# Designing a minibinder against a PIN domain protein

The target is a PIN domain-containing protein from Cyanophyceae, and the sequence used here may represent just one of its domains.

Target sequence: MIVFIDSGVLGLLTNPYKMDAAKDCEEWLYALLARGVYICSSQLCDYEIRRSLILISQNKPKSSSIQNLDELQEIISFLPIDWELLKEASTLWASARSQGIPTADNKSLDIDIIICSHWQKLKEEFPGRYIVIATTNVKHLSRFAEAKNWVDIQF

Starting binder, 64 residues: MTPEERFERKWRVILRALRRYGGNDPEEIAEFRRAVRELFDAGDSDPETVQEFLAVALDAIRRR

The site combines helices and strands. One target helix presents Glu26, Tyr30, Leu33 and Ala34, and another presents Glu71, Glu74 and Ile75. The strands contribute Tyr38, Ile39 and Ser77. The binder meets this mixed acidic and hydrophobic surface with its first and third helices.

All structures and effects described here are predictions, and none comes from a binding measurement. Each design applies one or more swaps to the best design so far and is ranked against it.

## Arg20Val

With Arg20Val, the design ranks far higher than the start. In the binder's first helix, Arg20 lies against target Tyr30 and forms a salt bridge with target Glu26. Valine keeps the ring contact, while binder Arg16 switches from target Glu71 to Glu26. Binder Leu58 also gains contact with target Tyr30 and Leu33, although binder Tyr21 loses its hydrogen bond to the backbone of target Ala31.

A compact hydrophobic side chain probably suits the ring, with a neighbor taking over the charge pairing. Val20 is carried forward.

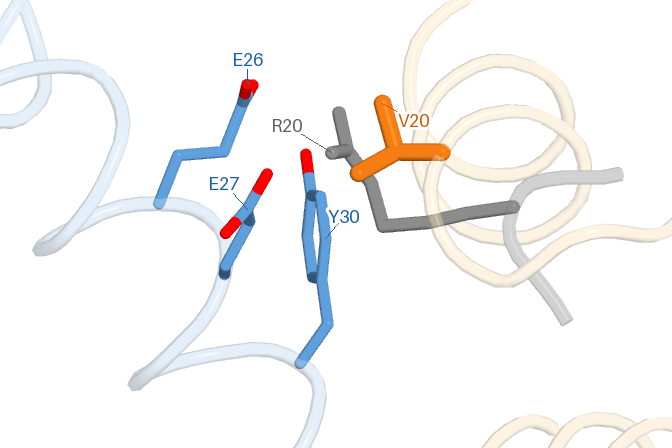
Arg20Val near target Glu26, Glu27 and Tyr30, with the old side chain gray, the new one orange and target residues blue. Dashes in these pictures mark polar contacts in a single prediction; the discussion ignores those that don't recur across predictions.

## Tyr21Arg

Tyr21Arg ranks far lower. Binder Tyr21 rests on target Tyr30, Ala31 and Ala34, and with arginine the binder has no reliably predicted placement. A charged group is probably a poor match for this largely nonpolar patch, so Tyr21 stays for now.

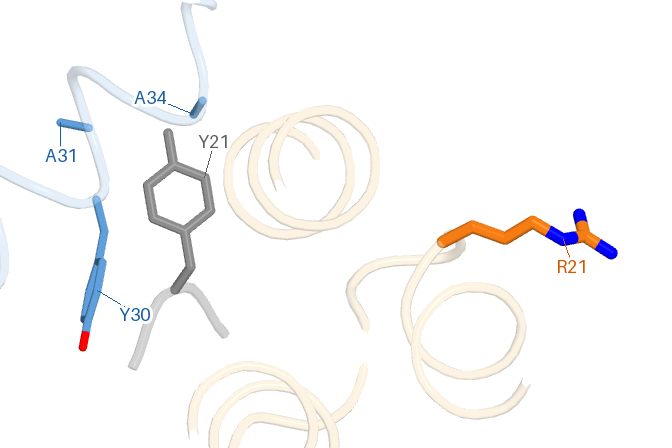
Tyr21Arg overlaid on the earlier pose, beside target Tyr30, Ala31 and Ala34.

## Arg6Glu

Arg6Glu leaves the ranking about where it was. Neither side chain at this first-helix position makes a lasting contact with the target, which may explain why reversing the charge matters so little. Binder Pro47 loses contact with target Glu74 at no evident cost. The swap is not kept.

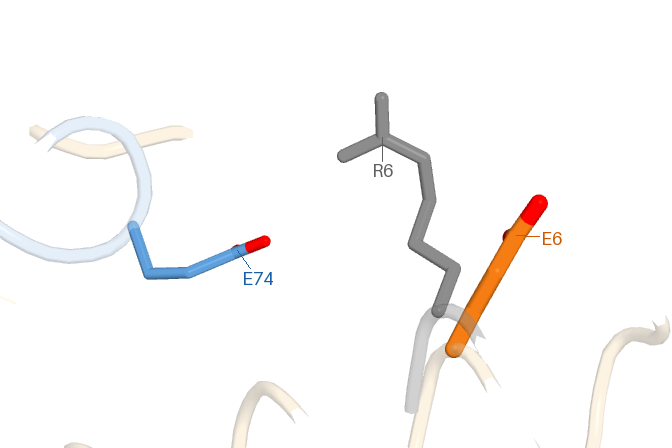
Arg6Glu shown with target Glu74.

## Glu48Val

The Glu48Val design ranks far lower and is set aside. From the binder's third helix, Glu48 lies against target Tyr38, whereas valine only grazes Tyr38 and Ser77. Binder Gln51 gains contact with target Ile75, but binder Leu58 loses target Leu33. Valine may be too short and too nonpolar for these hydroxyl-bearing strand residues.

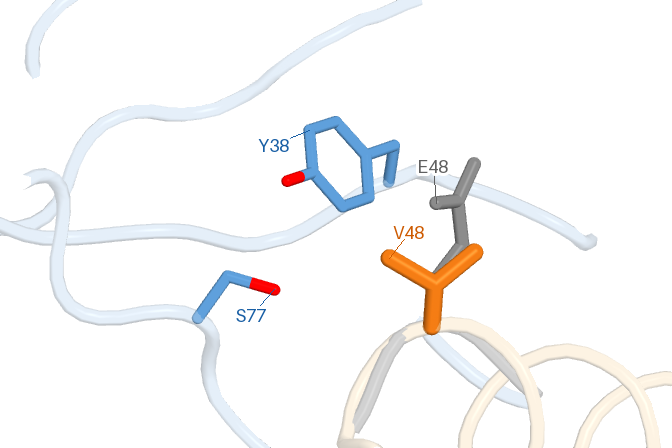
Glu48Val beside target Tyr38 and Ser77.

## Ala17Ser + Leu58Ile

Together, Ala17Ser + Leu58Ile rank far lower, and neither is kept. Binder Ala17 and Leu58 both contact target Tyr30, and Leu58 also covers Leu33 and Ala34. After the swaps, the binder's position is uncertain. Serine adds polarity at a hydrophobic contact and isoleucine branches closer to the backbone, so either could be responsible.

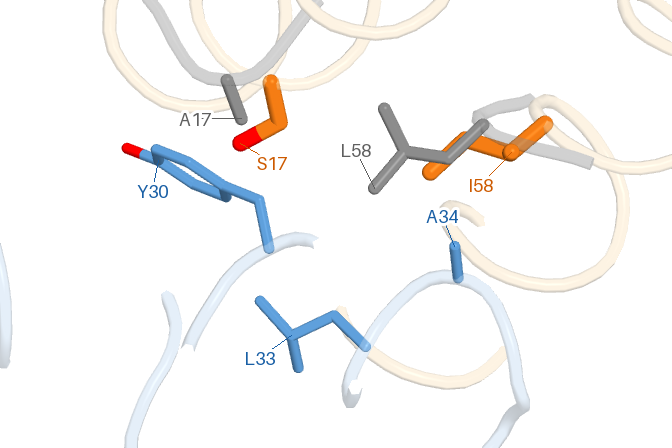
Ala17Ser + Leu58Ile near target Tyr30, Leu33 and Ala34.

## Glu48Asp

Shortening the acid with Glu48Asp gives a design that ranks lower. Binder Asp48 keeps the contact with target Tyr38 and adds hydrogen bonds to Tyr38 and Ser77, while binder Leu58 loses target Leu33. These contacts do not readily explain the drop, though aspartate's weaker preference for helices may contribute. Retaining the acid appears less costly than switching to valine, but Glu48 stays.

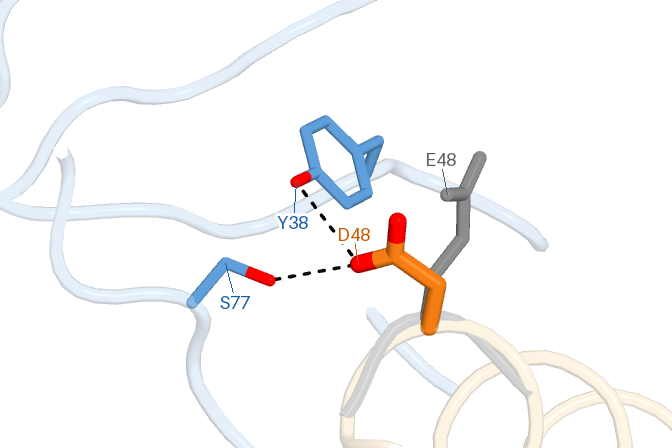
Glu48Asp beside target Tyr38 and Ser77.

## Tyr21Met + Ala35Gln

The pair Tyr21Met + Ala35Gln ranks higher. Binder Met21 keeps tyrosine's contacts with target Tyr30 and Ala31 but gives up Ala34, and binder Leu58 loses target Leu33. Position 35, in the binder's second helix, has no persistent target contact before or after.

Methionine is flexible and, unlike arginine, uncharged, so it may settle more comfortably on this patch. The contacts show no obvious gain, however, and neither swap is tested alone. Both are carried forward into the new best design so far.

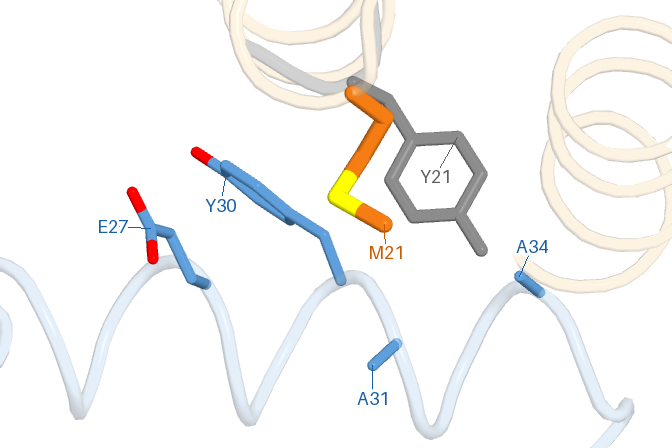
Tyr21Met beside target Glu27, Tyr30, Ala31 and Ala34.

## Pro47Tyr + Leu58Ile

Pro47Tyr + Leu58Ile ranks far lower and is discarded. Binder Pro47, in the third helix, sits against target Ile75, Ile76 and Ser77. Tyrosine instead contacts and hydrogen-bonds to Tyr38 and Ser77, leaving the isoleucines. Binder Ile58 keeps target Ala34 but loses Tyr30.

Elsewhere, binder Ala55 gains target Ala34, binder Glu48 loses the hydrogen bond it makes to target Ser77 in the best design so far, and binder Gln51 loses packing against target Ile39. The helix seems to sit differently, and either swap could be the cause.

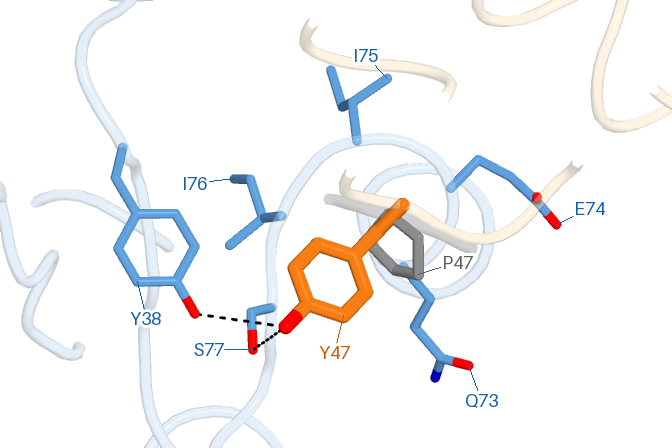
Pro47Tyr with target Tyr38 and the stretch from Gln73 to Ser77.

## Arg12Lys + Pro47Phe

Combining Arg12Lys + Pro47Phe also ranks far lower. Binder Arg12 only brushes target Glu71, and lysine has no stable contact. Phenylalanine keeps none of proline's contacts. Binder Arg9 and Lys10 lose packing against target Asp70 and Glu74 respectively, and the Glu48 hydrogen bond to target Ser77 disappears. The bulky ring is the likelier cause, though it is not isolated. Both swaps are dropped.

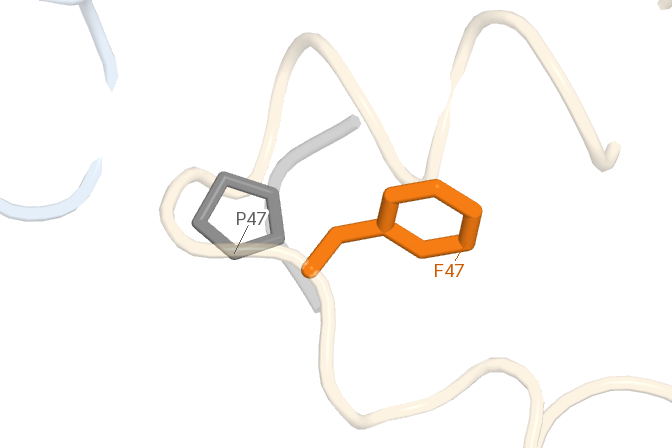
Pro47Phe with the old binder overlaid on the new pose and no target residue near enough to draw.

## Leu58Pro

With Leu58Pro, the design ranks far lower. Binder Leu58 bridges target Tyr30 and Ala34, and the proline variant finds no dependable pose. Proline lacks leucine's reach and cannot donate a backbone hydrogen bond, so it probably distorts the third helix as well. Leucine stays.

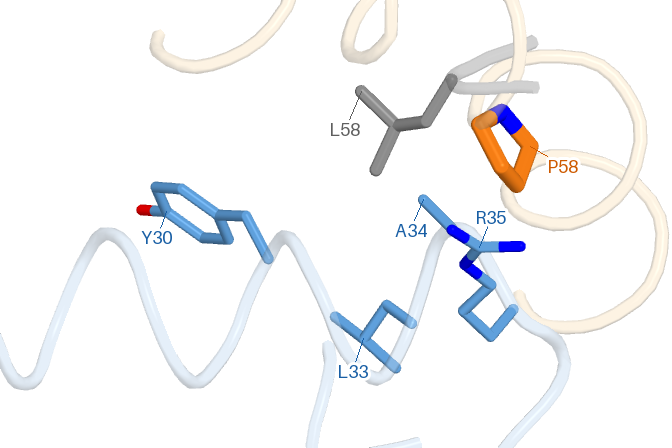
Leu58Pro overlaid on the earlier pose, near target Tyr30, Leu33, Ala34 and Arg35.

## Leu58Tyr

Leu58Tyr ranks far lower too and is not kept. Tyrosine holds on to target Ala34 but loses Tyr30. Binder Met21 shifts from target Tyr30 and Ala31 to Leu33 and Ala34, and binder Arg9 loses its hydrogen bond to the backbone of target Asp70. Since both a smaller and a larger residue fare badly, leucine's particular shape seems to matter.

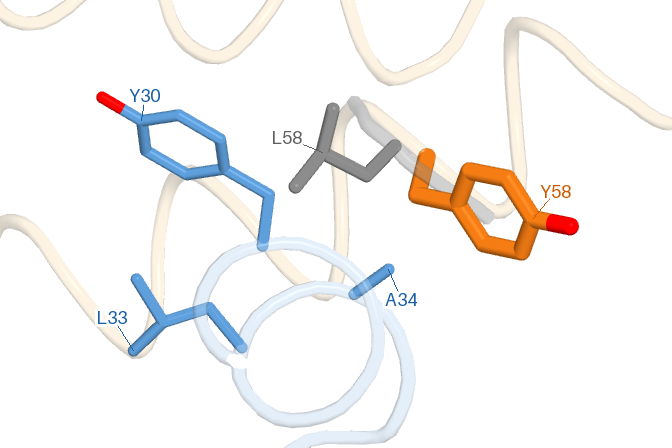
Leu58Tyr beside target Tyr30, Leu33 and Ala34.

## Gln51Trp

The design carrying Gln51Trp ranks far lower. Binder Gln51, in the third helix, contacts target Leu33 and Ile39 and hydrogen-bonds to the backbones of Ile39 and Ile75. Tryptophan spreads further, onto Tyr38, Ile75, Ile76 and Ser77, but loses the bond to Ile39.

Binder Arg16 and Val20 gain target Glu71 and Glu27 respectively, while binder Pro47 loses target Ile76 and Glu48 loses its bond to target Ser77. Wider contact apparently cannot replace glutamine's amide, which both donates and accepts hydrogen bonds. Gln51 stays.

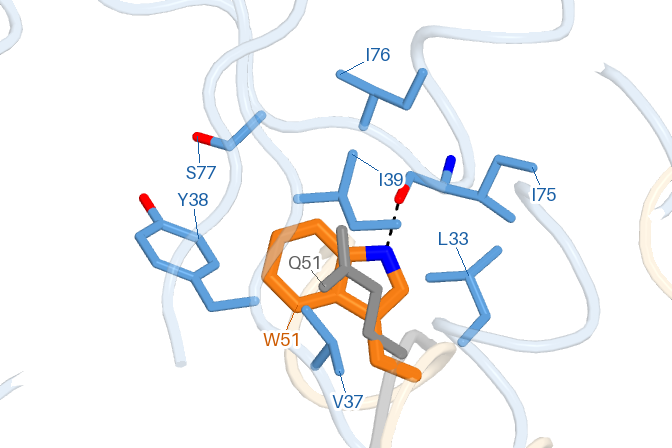
Gln51Trp among target Leu33, Val37, Tyr38, Ile39, Ile75, Ile76 and Ser77.

## Arg16Ile + Ala17Asp

Arg16Ile + Ala17Asp ranks far lower, and both swaps are dropped. Binder Arg16 pairs with target Glu26 and Ala17 touches target Tyr30, but the variant cannot be placed with confidence. Isoleucine cannot form the salt bridge, and aspartate brings a negative charge to an aromatic contact on an acidic surface. Either might be enough.

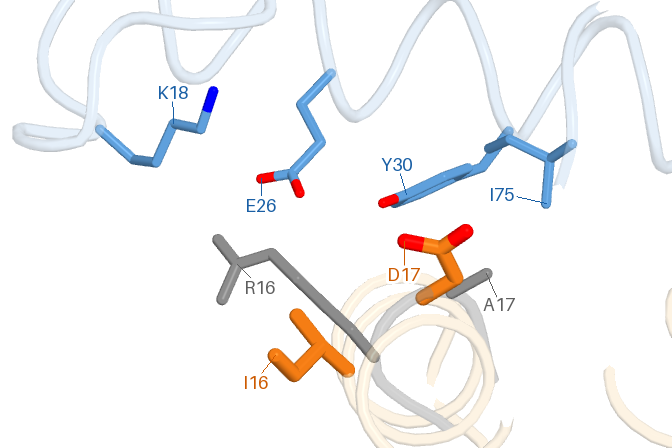
Arg16Ile + Ala17Asp overlaid on the earlier pose, with target Lys18, Glu26, Tyr30 and Ile75.

## Glu28Gln

After Glu28Gln, the ranking is essentially unchanged. This position in the binder's second helix has no regular contact with the target as either acid or amide, so removing its charge probably leaves the interface undisturbed. The swap is not carried forward.

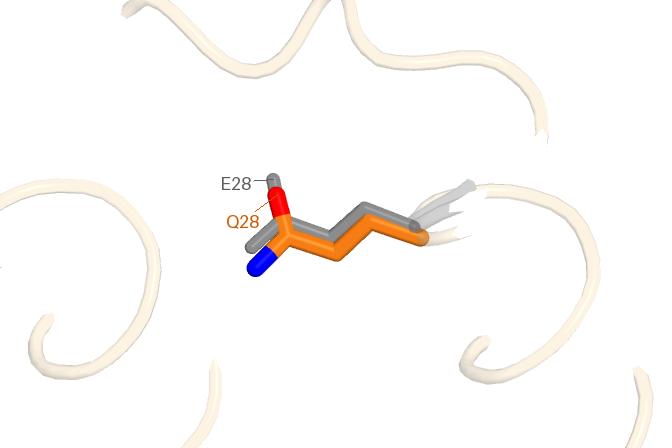
Glu28Gln, with no target residue near enough to draw.

## Arg16Tyr + Arg62Trp

The Arg16Tyr + Arg62Trp design ranks far lower and is discarded. No trustworthy pose emerges. Binder Arg62 lies near target Arg35, so tryptophan removes a possible repulsion, though it adds bulk. Tyrosine removes the salt bridge from binder Arg16 to target Glu26. Both designs that replace Arg16 fare badly, which hints at its value, but each includes another swap.

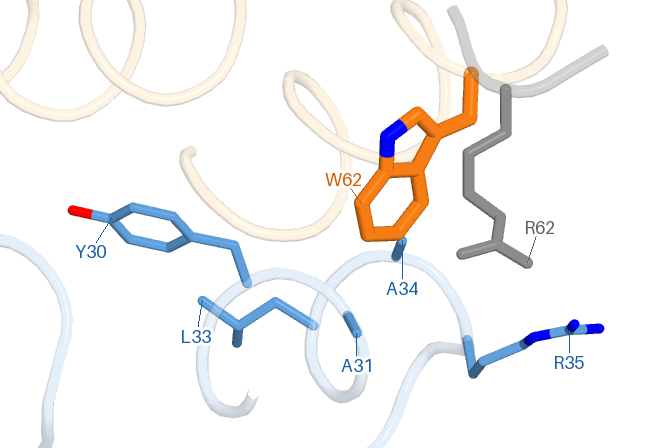
Arg62Trp overlaid on the earlier pose, near target Tyr30, Ala31, Leu33, Ala34 and Arg35.

## Lys10Gly + Leu54Asn

Lys10Gly + Leu54Asn ranks far lower, so neither is retained. Binder Lys10 lies along target Glu74 and forms a salt bridge with it, while binder Leu54 lightly touches target Leu33 and Ile75. The variant's placement is unresolved. Glycine removes the charge and may loosen the first helix, and asparagine puts a polar group near hydrophobic residues. Their effects cannot be separated.

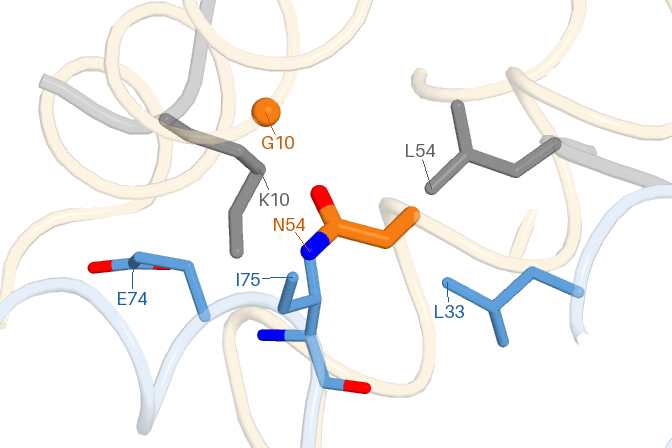
Lys10Gly + Leu54Asn overlaid on the earlier pose, with target Leu33, Glu74 and Ile75.

## Gln51Leu

With Gln51Leu, the design ranks far lower and is set aside. Leucine touches target Ile75 but loses Leu33, Ile39 and the backbone hydrogen bonds. Binder Pro47 also loses target Ile75 and Ile76, and binder Lys10 loses packing against target Glu74. Because leucine is close to glutamine in size, this result and the tryptophan result together suggest that the amide itself matters.

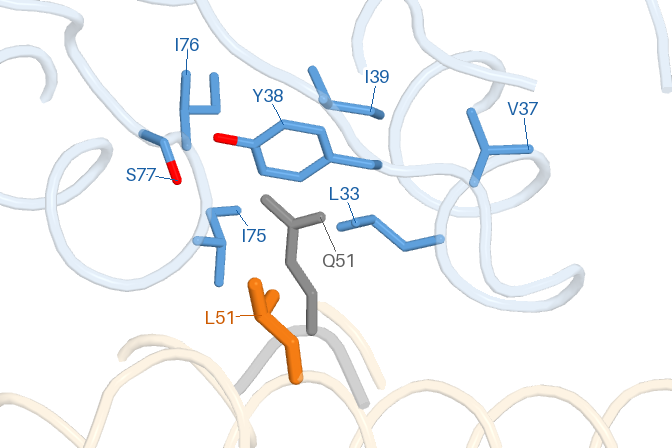
Gln51Leu among target Leu33, Val37, Tyr38, Ile39, Ile75, Ile76 and Ser77.

## Pro47Glu

Pro47Glu ranks lower and is not kept. Glutamate preserves proline's contacts with target Ile75, Ile76 and Ser77, and binder Gln51 gains packing against Ile75. However, binder Glu48 loses its hydrogen bond to target Ser77, as in the other designs that replace Pro47. Proline's compact, rigid ring may help position its neighbor.

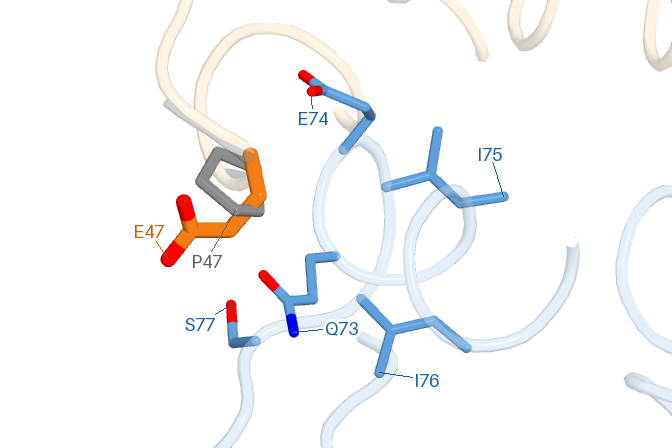
Pro47Glu beside target Gln73, Glu74, Ile75, Ile76 and Ser77.

## The final design

The best design overall carries Arg20Val + Tyr21Met + Ala35Gln. It ranks far higher than the start, and its interface is predicted with confidence.

Final sequence: MTPEERFERKWRVILRALRVMGGNDPEEIAEFRRQVRELFDAGDSDPETVQEFLAVALDAIRRR

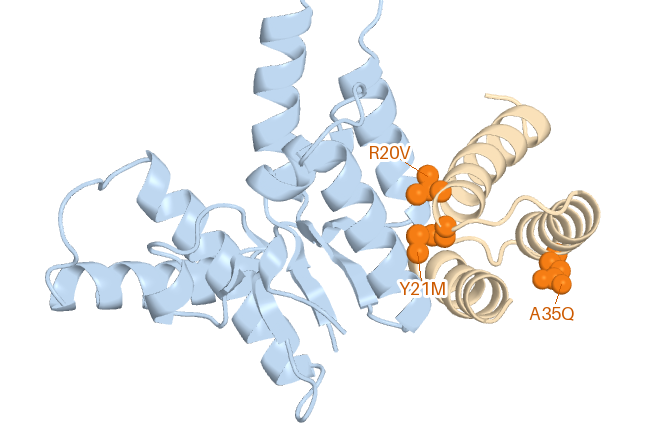
The final complex, with the target pale blue, the binder pale orange and side chains that differ from the start as orange spheres.

## What this target wants from a binder

Around target Tyr30, the predictions favor closely fitting nonpolar side chains: binder Ala17, Val20, Met21 and Leu58. The evidence is clearest for valine at 20 and leucine at 58, whereas methionine at 21 improves the ranking only in a paired test.

Along the target's strands, they favor binder Pro47 against Ile75, Ile76 and Ser77, Glu48 bonding to Tyr38 and Ser77, and Gln51 bonding to the backbones of Ile39 and Ile75. Binder Val13 and Val50 add hydrophobic contact with target Ile75.

The target's acids are met by positive side chains, with binder Arg9 and Lys10 at Glu74 and Arg16 at Glu26, although none is tested alone. Binder positions 6 and 28 appear tolerant of the swaps tried.

The predictions disfavor arginine at binder position 21, shorter side chains at 48, hydrophobic replacements at 51, proline or tyrosine at 58, and replacing Pro47. Extra contacts alone do not earn a higher rank here: shape and well-placed polar groups appear to count for more.